# Engineering an antibody Fv against dephospho-CoA kinase

Target, dephospho-CoA kinase (residues unprefixed): MMLIGLTGGIASGKSLVAEELKRLGAHLIDADEIAREVVKRGLPAYNEIVKEFGEKILNPDKTINRKVLGNIVFSNTELRRRLERITHPKIRKKIDKYIKEIKGRNPDAIIVVDAVG

Starting Fv (heavy chain H: and light chain L:, each numbered sequentially): VH: EVQLQESGPSLVKPSQTLSLTCSVTGDSVKVDYWSWIRKFPGNKLEYMGYIDDDGDTDYHPSLKSRISITRDTSKNQHYLQLSSVTTEDTATYYCANYGGEYWGEGTLVTVSA VL: DIVLTQSPATLSVTPGDSVSLSCRASQSVASLLHWYQQKSHESPRLLIKYANELESGIPSRFSGSGSGTDFTLSINSVETEDFGMYFCQQIYGNGITFGGGTKLEIK

All structures and binding effects described here came from computation rather than measurement.

## Design 1

H:G99N/L:A30N was predicted to bind much more weakly than the starting Fv, which remained the template. H:Gly99 in CDR-H3 had made no steady contact, and L:Ala30 in CDR-L1 only grazed Glu55. Both substitutions added a polar amide, but the variant could not be placed reliably on the target, and the sparse original contacts did not explain why.

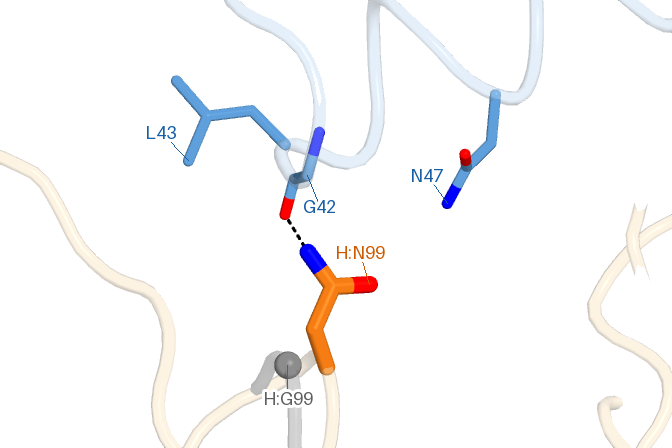
H:G99N near Gly42, Leu43 and Asn47, with the old side chain gray, the new one orange and target residues blue. Here and below, any dashes link polar atoms that lie close in one sampled model; the discussion ignores those that don't recur across predictions.

## Design 2

H:D52R/L:Y50W was also predicted to bind far more weakly, with no dependable binding mode. H:Asp52 in CDR-H2 had formed a salt bridge with Lys90, which arginine would repel. L:Tyr50 in CDR-L2 had packed against Arg41 and Tyr46 and hydrogen-bonded to Asn47 and the Gly42 backbone. Tryptophan, larger and lacking the hydroxyl, may have fitted poorly.

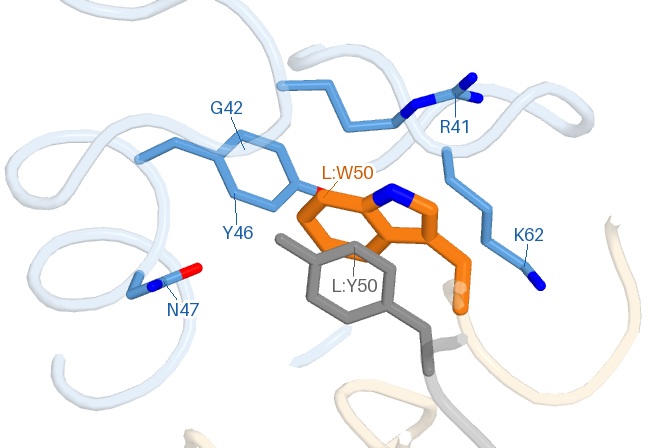
L:Y50W with Arg41, Gly42, Tyr46, Asn47 and Lys62.

## Design 3

With H:D52T/L:Y50R, predicted binding was again much weaker, and the complex was unresolved. Threonine avoided repelling Lys90 but still gave up the salt bridge, while arginine replaced the ring of L:Tyr50 with a positive charge beside Arg41. Either change could have been responsible.

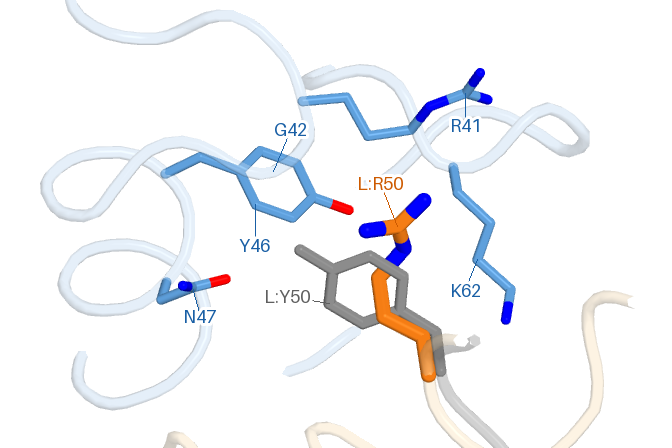
L:Y50R with Arg41, Gly42, Tyr46, Asn47 and Lys62.

## Design 4

The H:D56N/L:L32H variant was predicted to bind far more weakly and found no clear position on the target. Asparagine kept the shape of H:Asp56 in CDR-H2 but not the charge that paired with Lys93. In CDR-L1, L:Leu32 had rested on Val50, a nonpolar contact that the polar histidine ring probably suited less well.

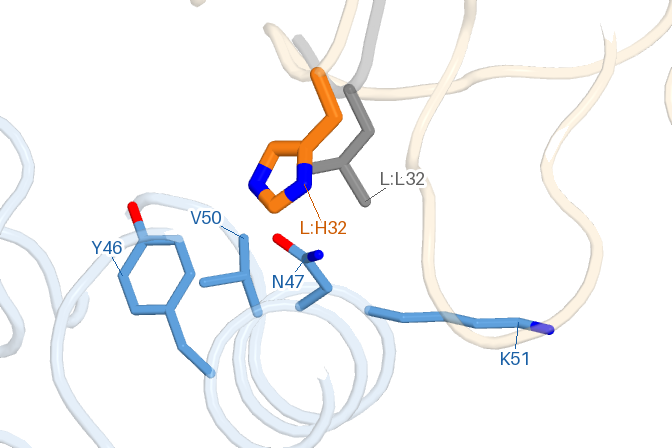
L:L32H beside Tyr46, Asn47, Val50 and Lys51.

## Design 5

H:D53K/H:D54E gave a design predicted to bind much more weakly. These CDR-H2 aspartates had faced a lysine-rich helix, H:Asp53 pairing with Lys90 and Lys94, and H:Asp54 with Lys90 and Lys97. No reliable complex emerged. Putting lysine among lysines was a plausible cause, although the longer glutamate may also have mattered.

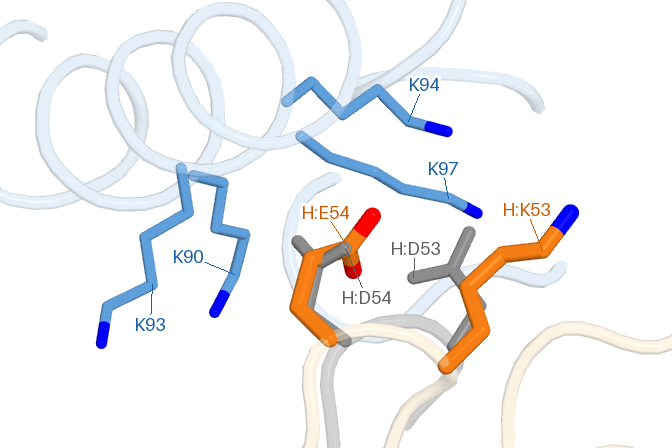
H:D53K/H:D54E facing Lys90, Lys93, Lys94 and Lys97.

## Design 6

Despite its modest chemical changes, H:D56E/L:Y92H was predicted to bind far more weakly. Glutamate preserved the charge opposite Lys93 but extended its reach. L:Tyr92 in CDR-L3 had lain against Lys51 and hydrogen-bonded to it through the backbone; histidine offered a more polar surface. With the variant's placement uncertain, neither substitution could be singled out.

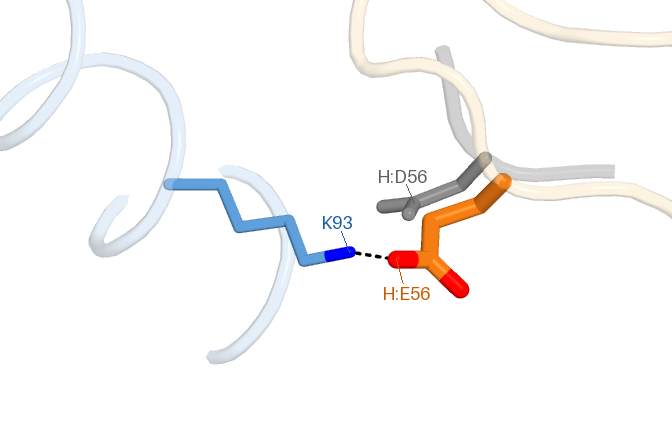
H:D56E opposite Lys93.

## Design 7

H:Y33F/H:D53L was predicted to bind much more weakly, and no trustworthy model of the complex resulted. Phenylalanine retained the CDR-H1 ring that had packed on Leu43 and Pro44, removing only its hydroxyl. Leucine could not replace the salt bridges from H:Asp53 to Lys90 and Lys94, perhaps the greater loss.

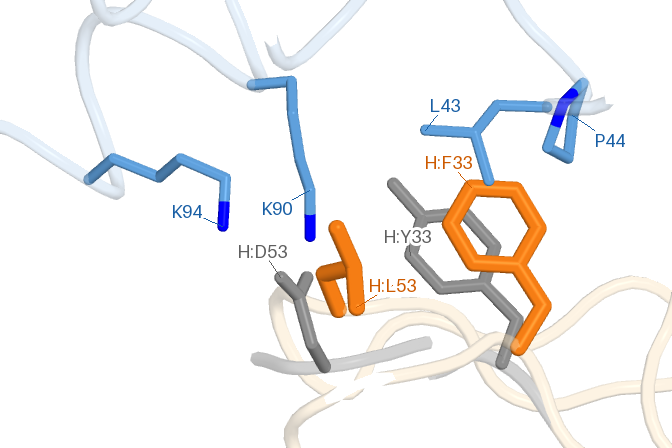
H:Y33F/H:D53L overlaid on the template's pose, with Leu43, Pro44, Lys90 and Lys94.

## Design 8

For L:Y50N/L:Y92P, the prediction was far weaker binding with no settled orientation. Asparagine could still form hydrogen bonds but lacked the broad face that L:Tyr50 presented to Arg41 and Tyr46. Proline removed the ring beside Lys51 and may have distorted the CDR-L3 backbone.

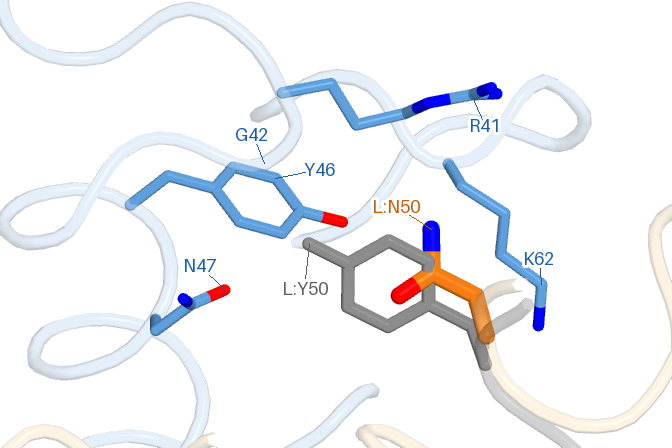
L:Y50N with Arg41, Gly42, Tyr46, Asn47 and Lys62.

## Design 9

H:Y33F/H:Y98K was predicted to bind much more weakly and left the template unchanged. H:Tyr98 in CDR-H3 had covered Gly42, Leu43 and Pro44 and hydrogen-bonded to Asn47. A flexible, charged lysine seemed ill suited to this uncharged patch, but the complex could not be modelled convincingly, and H:Tyr33 had lost its hydroxyl too.

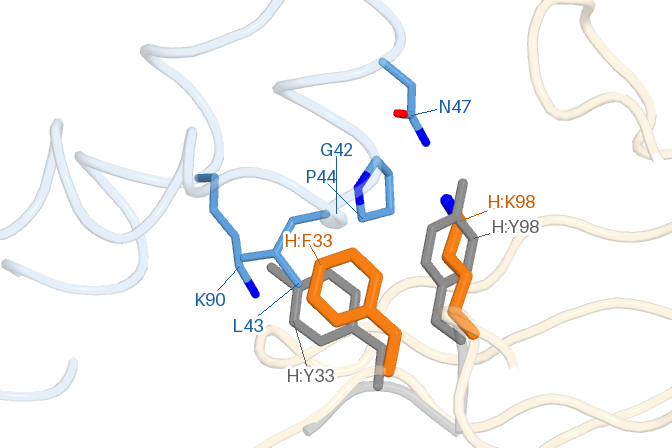
H:Y33F/H:Y98K overlaid on the template's pose, with Gly42, Leu43, Pro44, Asn47 and Lys90.

## Design 10

L:S31P/L:I91N was predicted to bind more tightly and became the template. In CDR-L1, L:Ser31 had hydrogen-bonded to Glu55; proline instead packed against Glu55, Leu58 and Lys62 in a target loop. In CDR-L3, L:Asn91 only brushed Asn47, on which isoleucine had packed. L:Tyr50 gained contact with Lys62 but lost its hydrogen bond to Asn47, and L:Tyr92 lost its backbone bond to Lys51. Broader packing and a stiffer CDR-L1 may have outweighed these losses, though neither substitution was tested alone.

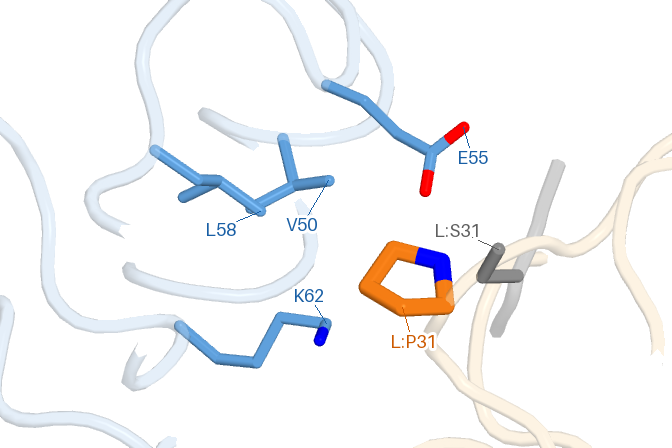
L:S31P with Val50, Glu55, Leu58 and Lys62.

## Design 11

H:D53E/H:D54Y/L:Y92F was predicted to bind more weakly than this new template. H:Glu53 kept the salt bridge to Lys94 but lost the one to Lys90 and a backbone hydrogen bond to Lys97. H:Tyr54 lay along Lys93, Lys94 and Lys97, giving up the aspartate's pairing with Lys90. L:Phe92 still touched Lys51, while H:Tyr98 lost contact with Leu43. Added packing apparently did not repay the lost interactions.

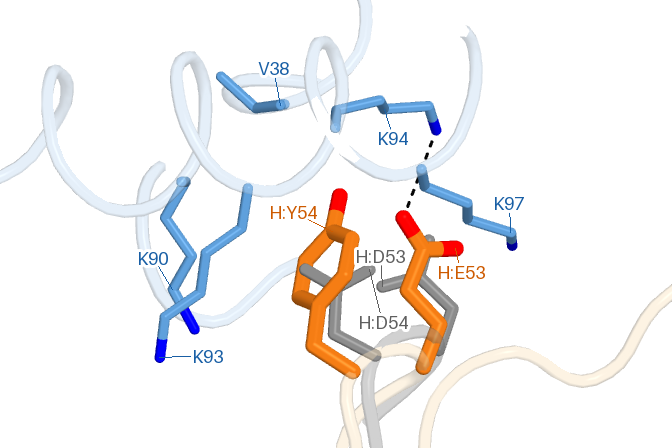
H:D53E/H:D54Y with Val38, Lys90, Lys93, Lys94 and Lys97.

## Design 12

Much weaker binding was predicted for H:Y33E/H:Y98W. H:Glu33 touched Pro44 but no longer Leu43. H:Trp98 still covered Gly42, Leu43 and Pro44, but packed on Asn47 instead of hydrogen-bonding to it. H:Tyr50 lost contact with Pro44, H:Asp53 switched its salt bridge from Lys94 to Lys97, and H:Asp32 engaged both lysines. The new charge pairs seemingly could not offset a disrupted aromatic cluster.

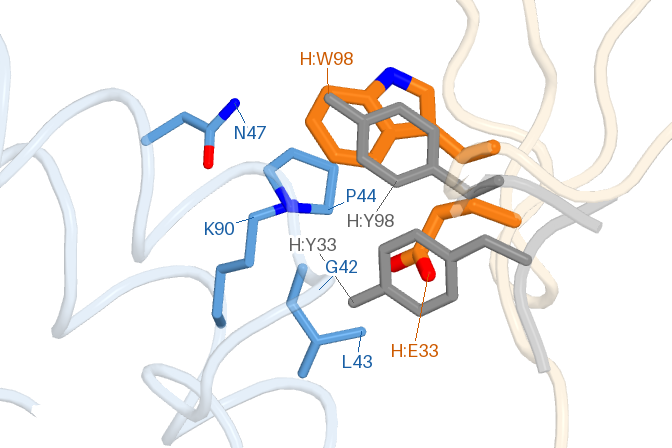
H:Y33E/H:Y98W with Gly42, Leu43, Pro44, Asn47 and Lys90.

## Design 13

H:D54L/H:Y98D was predicted to bind more weakly. H:Leu54 traded the Lys90 salt bridge for packing along Lys90, Lys93, Lys94 and Lys97. H:Asp98 merely grazed Leu43, abandoning the tyrosine's broad contact and its hydrogen bond to Asn47. Neighbors adjusted: H:Asp56 paired with Lys90, H:Asp53 paired with Lys97, and H:Asp32 touched Leu43. The lost ring may therefore have been harder to replace than the lost charge.

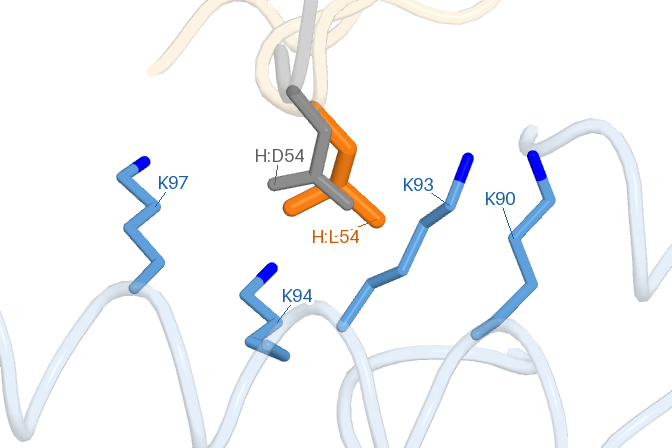
H:D54L among Lys90, Lys93, Lys94 and Lys97.

## Design 14

L:A30N/L:Y92L was predicted to bind more tightly and was carried forward as the template. L:Asn30 hydrogen-bonded to Glu55, which alanine had scarcely reached, while L:Pro31 lost its contact there. L:Leu92 maintained packing on Lys51, suggesting that this position needed no aromatic ring. L:Glu53 also gained a salt bridge to Lys62. L:A30N had appeared in the far weaker Design 1, so its value may have depended on the accompanying changes.

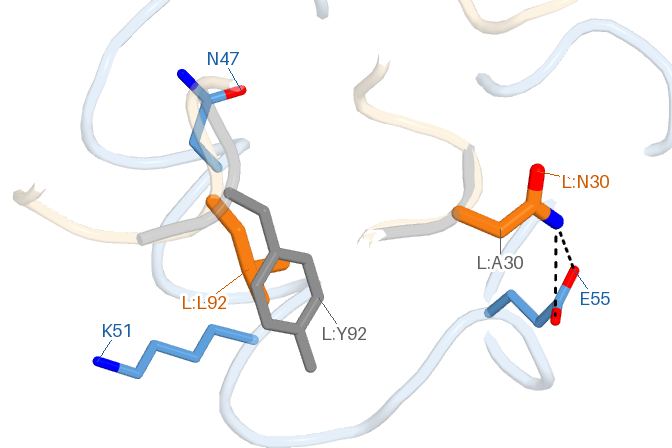
L:A30N/L:Y92L with Asn47, Lys51 and Glu55.

## Design 15

The triple substitution H:Y33F/H:D52S/H:D53E was predicted to bind far more weakly. H:Phe33 preserved packing on Leu43 and Pro44. H:Ser52 made no lasting contact, and H:Glu53 paired with Lys94 and Lys97 rather than Lys90 and Lys94. Both positions thus released Lys90, a possible cause. However, every design containing H:Y33F had fared badly, so the missing hydroxyl could not be dismissed.

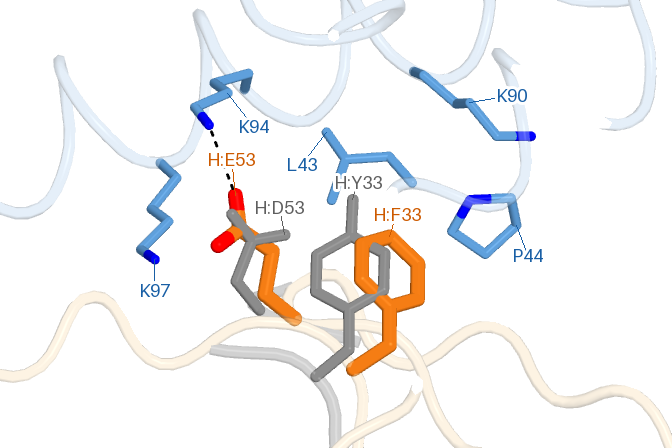
H:Y33F/H:D53E with Leu43, Pro44, Lys90, Lys94 and Lys97.

## Design 16

L:K49Y/L:L92E was predicted to bind much more weakly, without a credible bound arrangement. Tyrosine removed a framework positive charge near Arg41, and glutamate might have paired with Lys51, so simple electrostatics did not explain the result. The nonpolar packing of L:Leu92 against Lys51 may have mattered more, or L:Lys49 may have had a structural role.

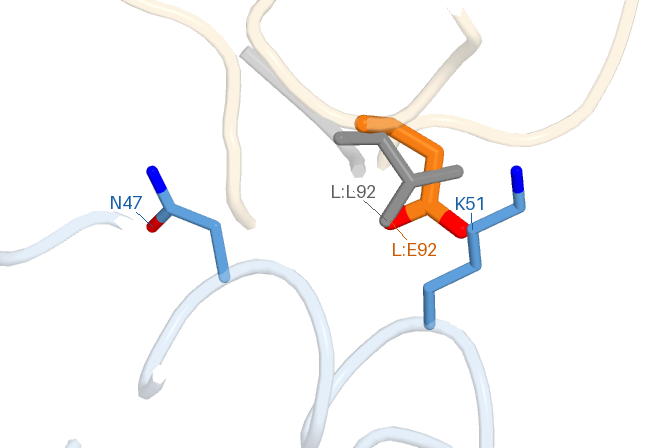
L:L92E overlaid on the template's pose, with Asn47 and Lys51.

## Design 17

Tighter binding was predicted for H:D58Y/H:G99N/L:N52D, which became the template. In CDR-L2, L:Asp52 turned the asparagine's hydrogen bond with Lys62 into a salt bridge. H:Asn99, previously part of Design 1, here packed on Gly42 and hydrogen-bonded to its backbone, where glycine had made no steady contact. L:Asn94 gained contact with Glu48. Position H:58 in CDR-H2 stayed clear of the target before and after. The new polar interactions plausibly helped, but their separate contributions were unknown.

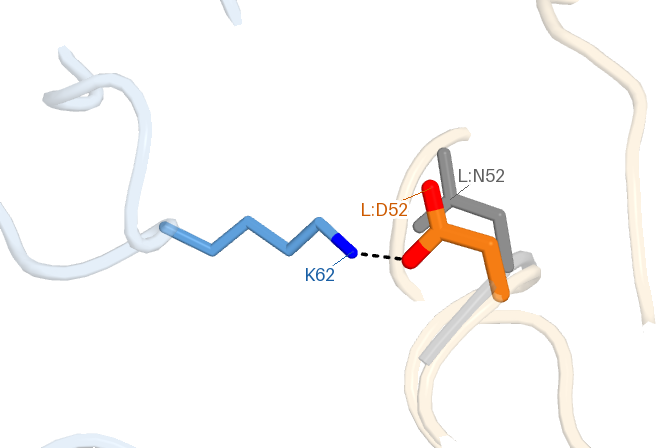
L:N52D beside Lys62.

## Design 18

L:L32K/L:G93R was predicted to bind far more weakly and was not retained; its binding mode was undefined. L:Leu32 had nestled against Tyr46, Asn47 and Val50, where a lysine charge would probably be poorly accommodated. L:Gly93 in CDR-L3 had formed a backbone-to-backbone hydrogen bond with Asn47, a close approach that arginine might obstruct.

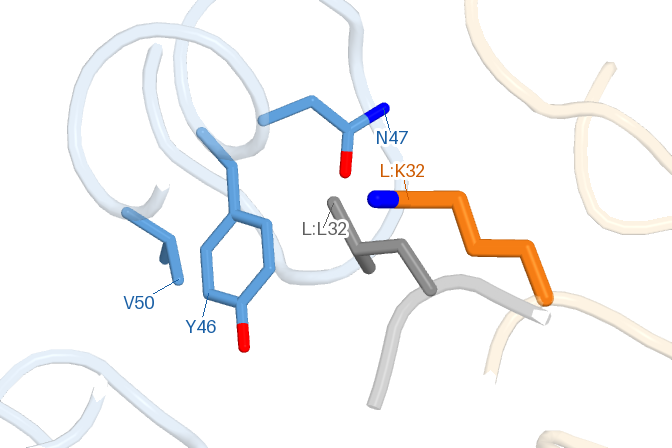
L:L32K against Tyr46, Asn47 and Val50.

## The final design

Design 17 was the best overall. It carried H:D58Y/H:G99N and L:A30N/L:S31P/L:N52D/L:I91N/L:Y92L, had a confidently modelled interface, and was predicted to bind far more tightly than the starting Fv.

Final sequence: VH: EVQLQESGPSLVKPSQTLSLTCSVTGDSVKVDYWSWIRKFPGNKLEYMGYIDDDGDTYYHPSLKSRISITRDTSKNQHYLQLSSVTTEDTATYYCANYNGEYWGEGTLVTVSA VL: DIVLTQSPATLSVTPGDSVSLSCRASQSVNPLLHWYQQKSHESPRLLIKYADELESGIPSRFSGSGSGTDFTLSINSVETEDFGMYFCQQNLGNGITFGGGTKLEIK

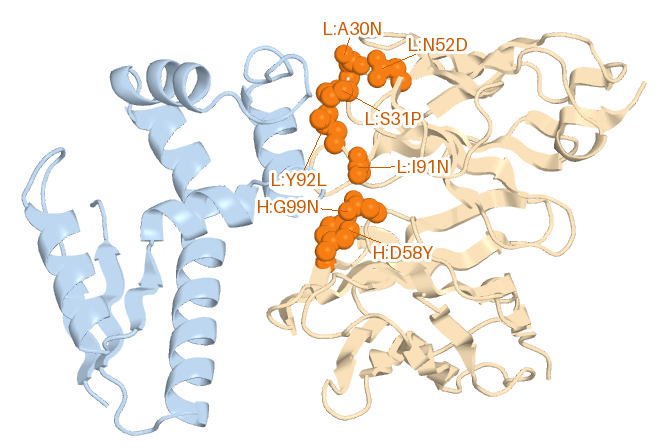
The final complex, with the target pale blue, the Fv pale orange and side chains that differ from the start as orange spheres.

## What the target favored

The predictions favored aromatic cover over the Gly42, Leu43 and Pro44 patch, supplied by H:Tyr33, H:Tyr50 and H:Tyr98, with L:Tyr50 against Arg41 and Lys62. On the adjoining helix, they favored leucine at L:32 and L:92, packing on Tyr46, Val50 and Lys51. Proline at L:31 suited Leu58 and Lys62.

Acidic side chains suited the basic surfaces on either side. H:Asp53, H:Asp54 and H:Asp56 engaged Lys93 and Lys94, while L:Asp52 and L:Glu53 met Lys62, the latter also reaching Arg41. Designs replacing H:Asp52 all fared badly, although its Lys90 salt bridge was absent from the final model. Small residues supplied hydrogen bonds: L:Asn30 to Glu55, H:Asn99 to Gly42, and the backbones of L:Asn91 and L:Gly93 to Asn47.

Because substitutions were always combined, these preferences remained inferences. The predictions argued against removing or reversing the CDR-H2 charges facing the lysine-rich helix, replacing H:Tyr33, H:Tyr98 or L:Tyr50 even with other aromatics, and putting polar or charged side chains at L:32 or L:92.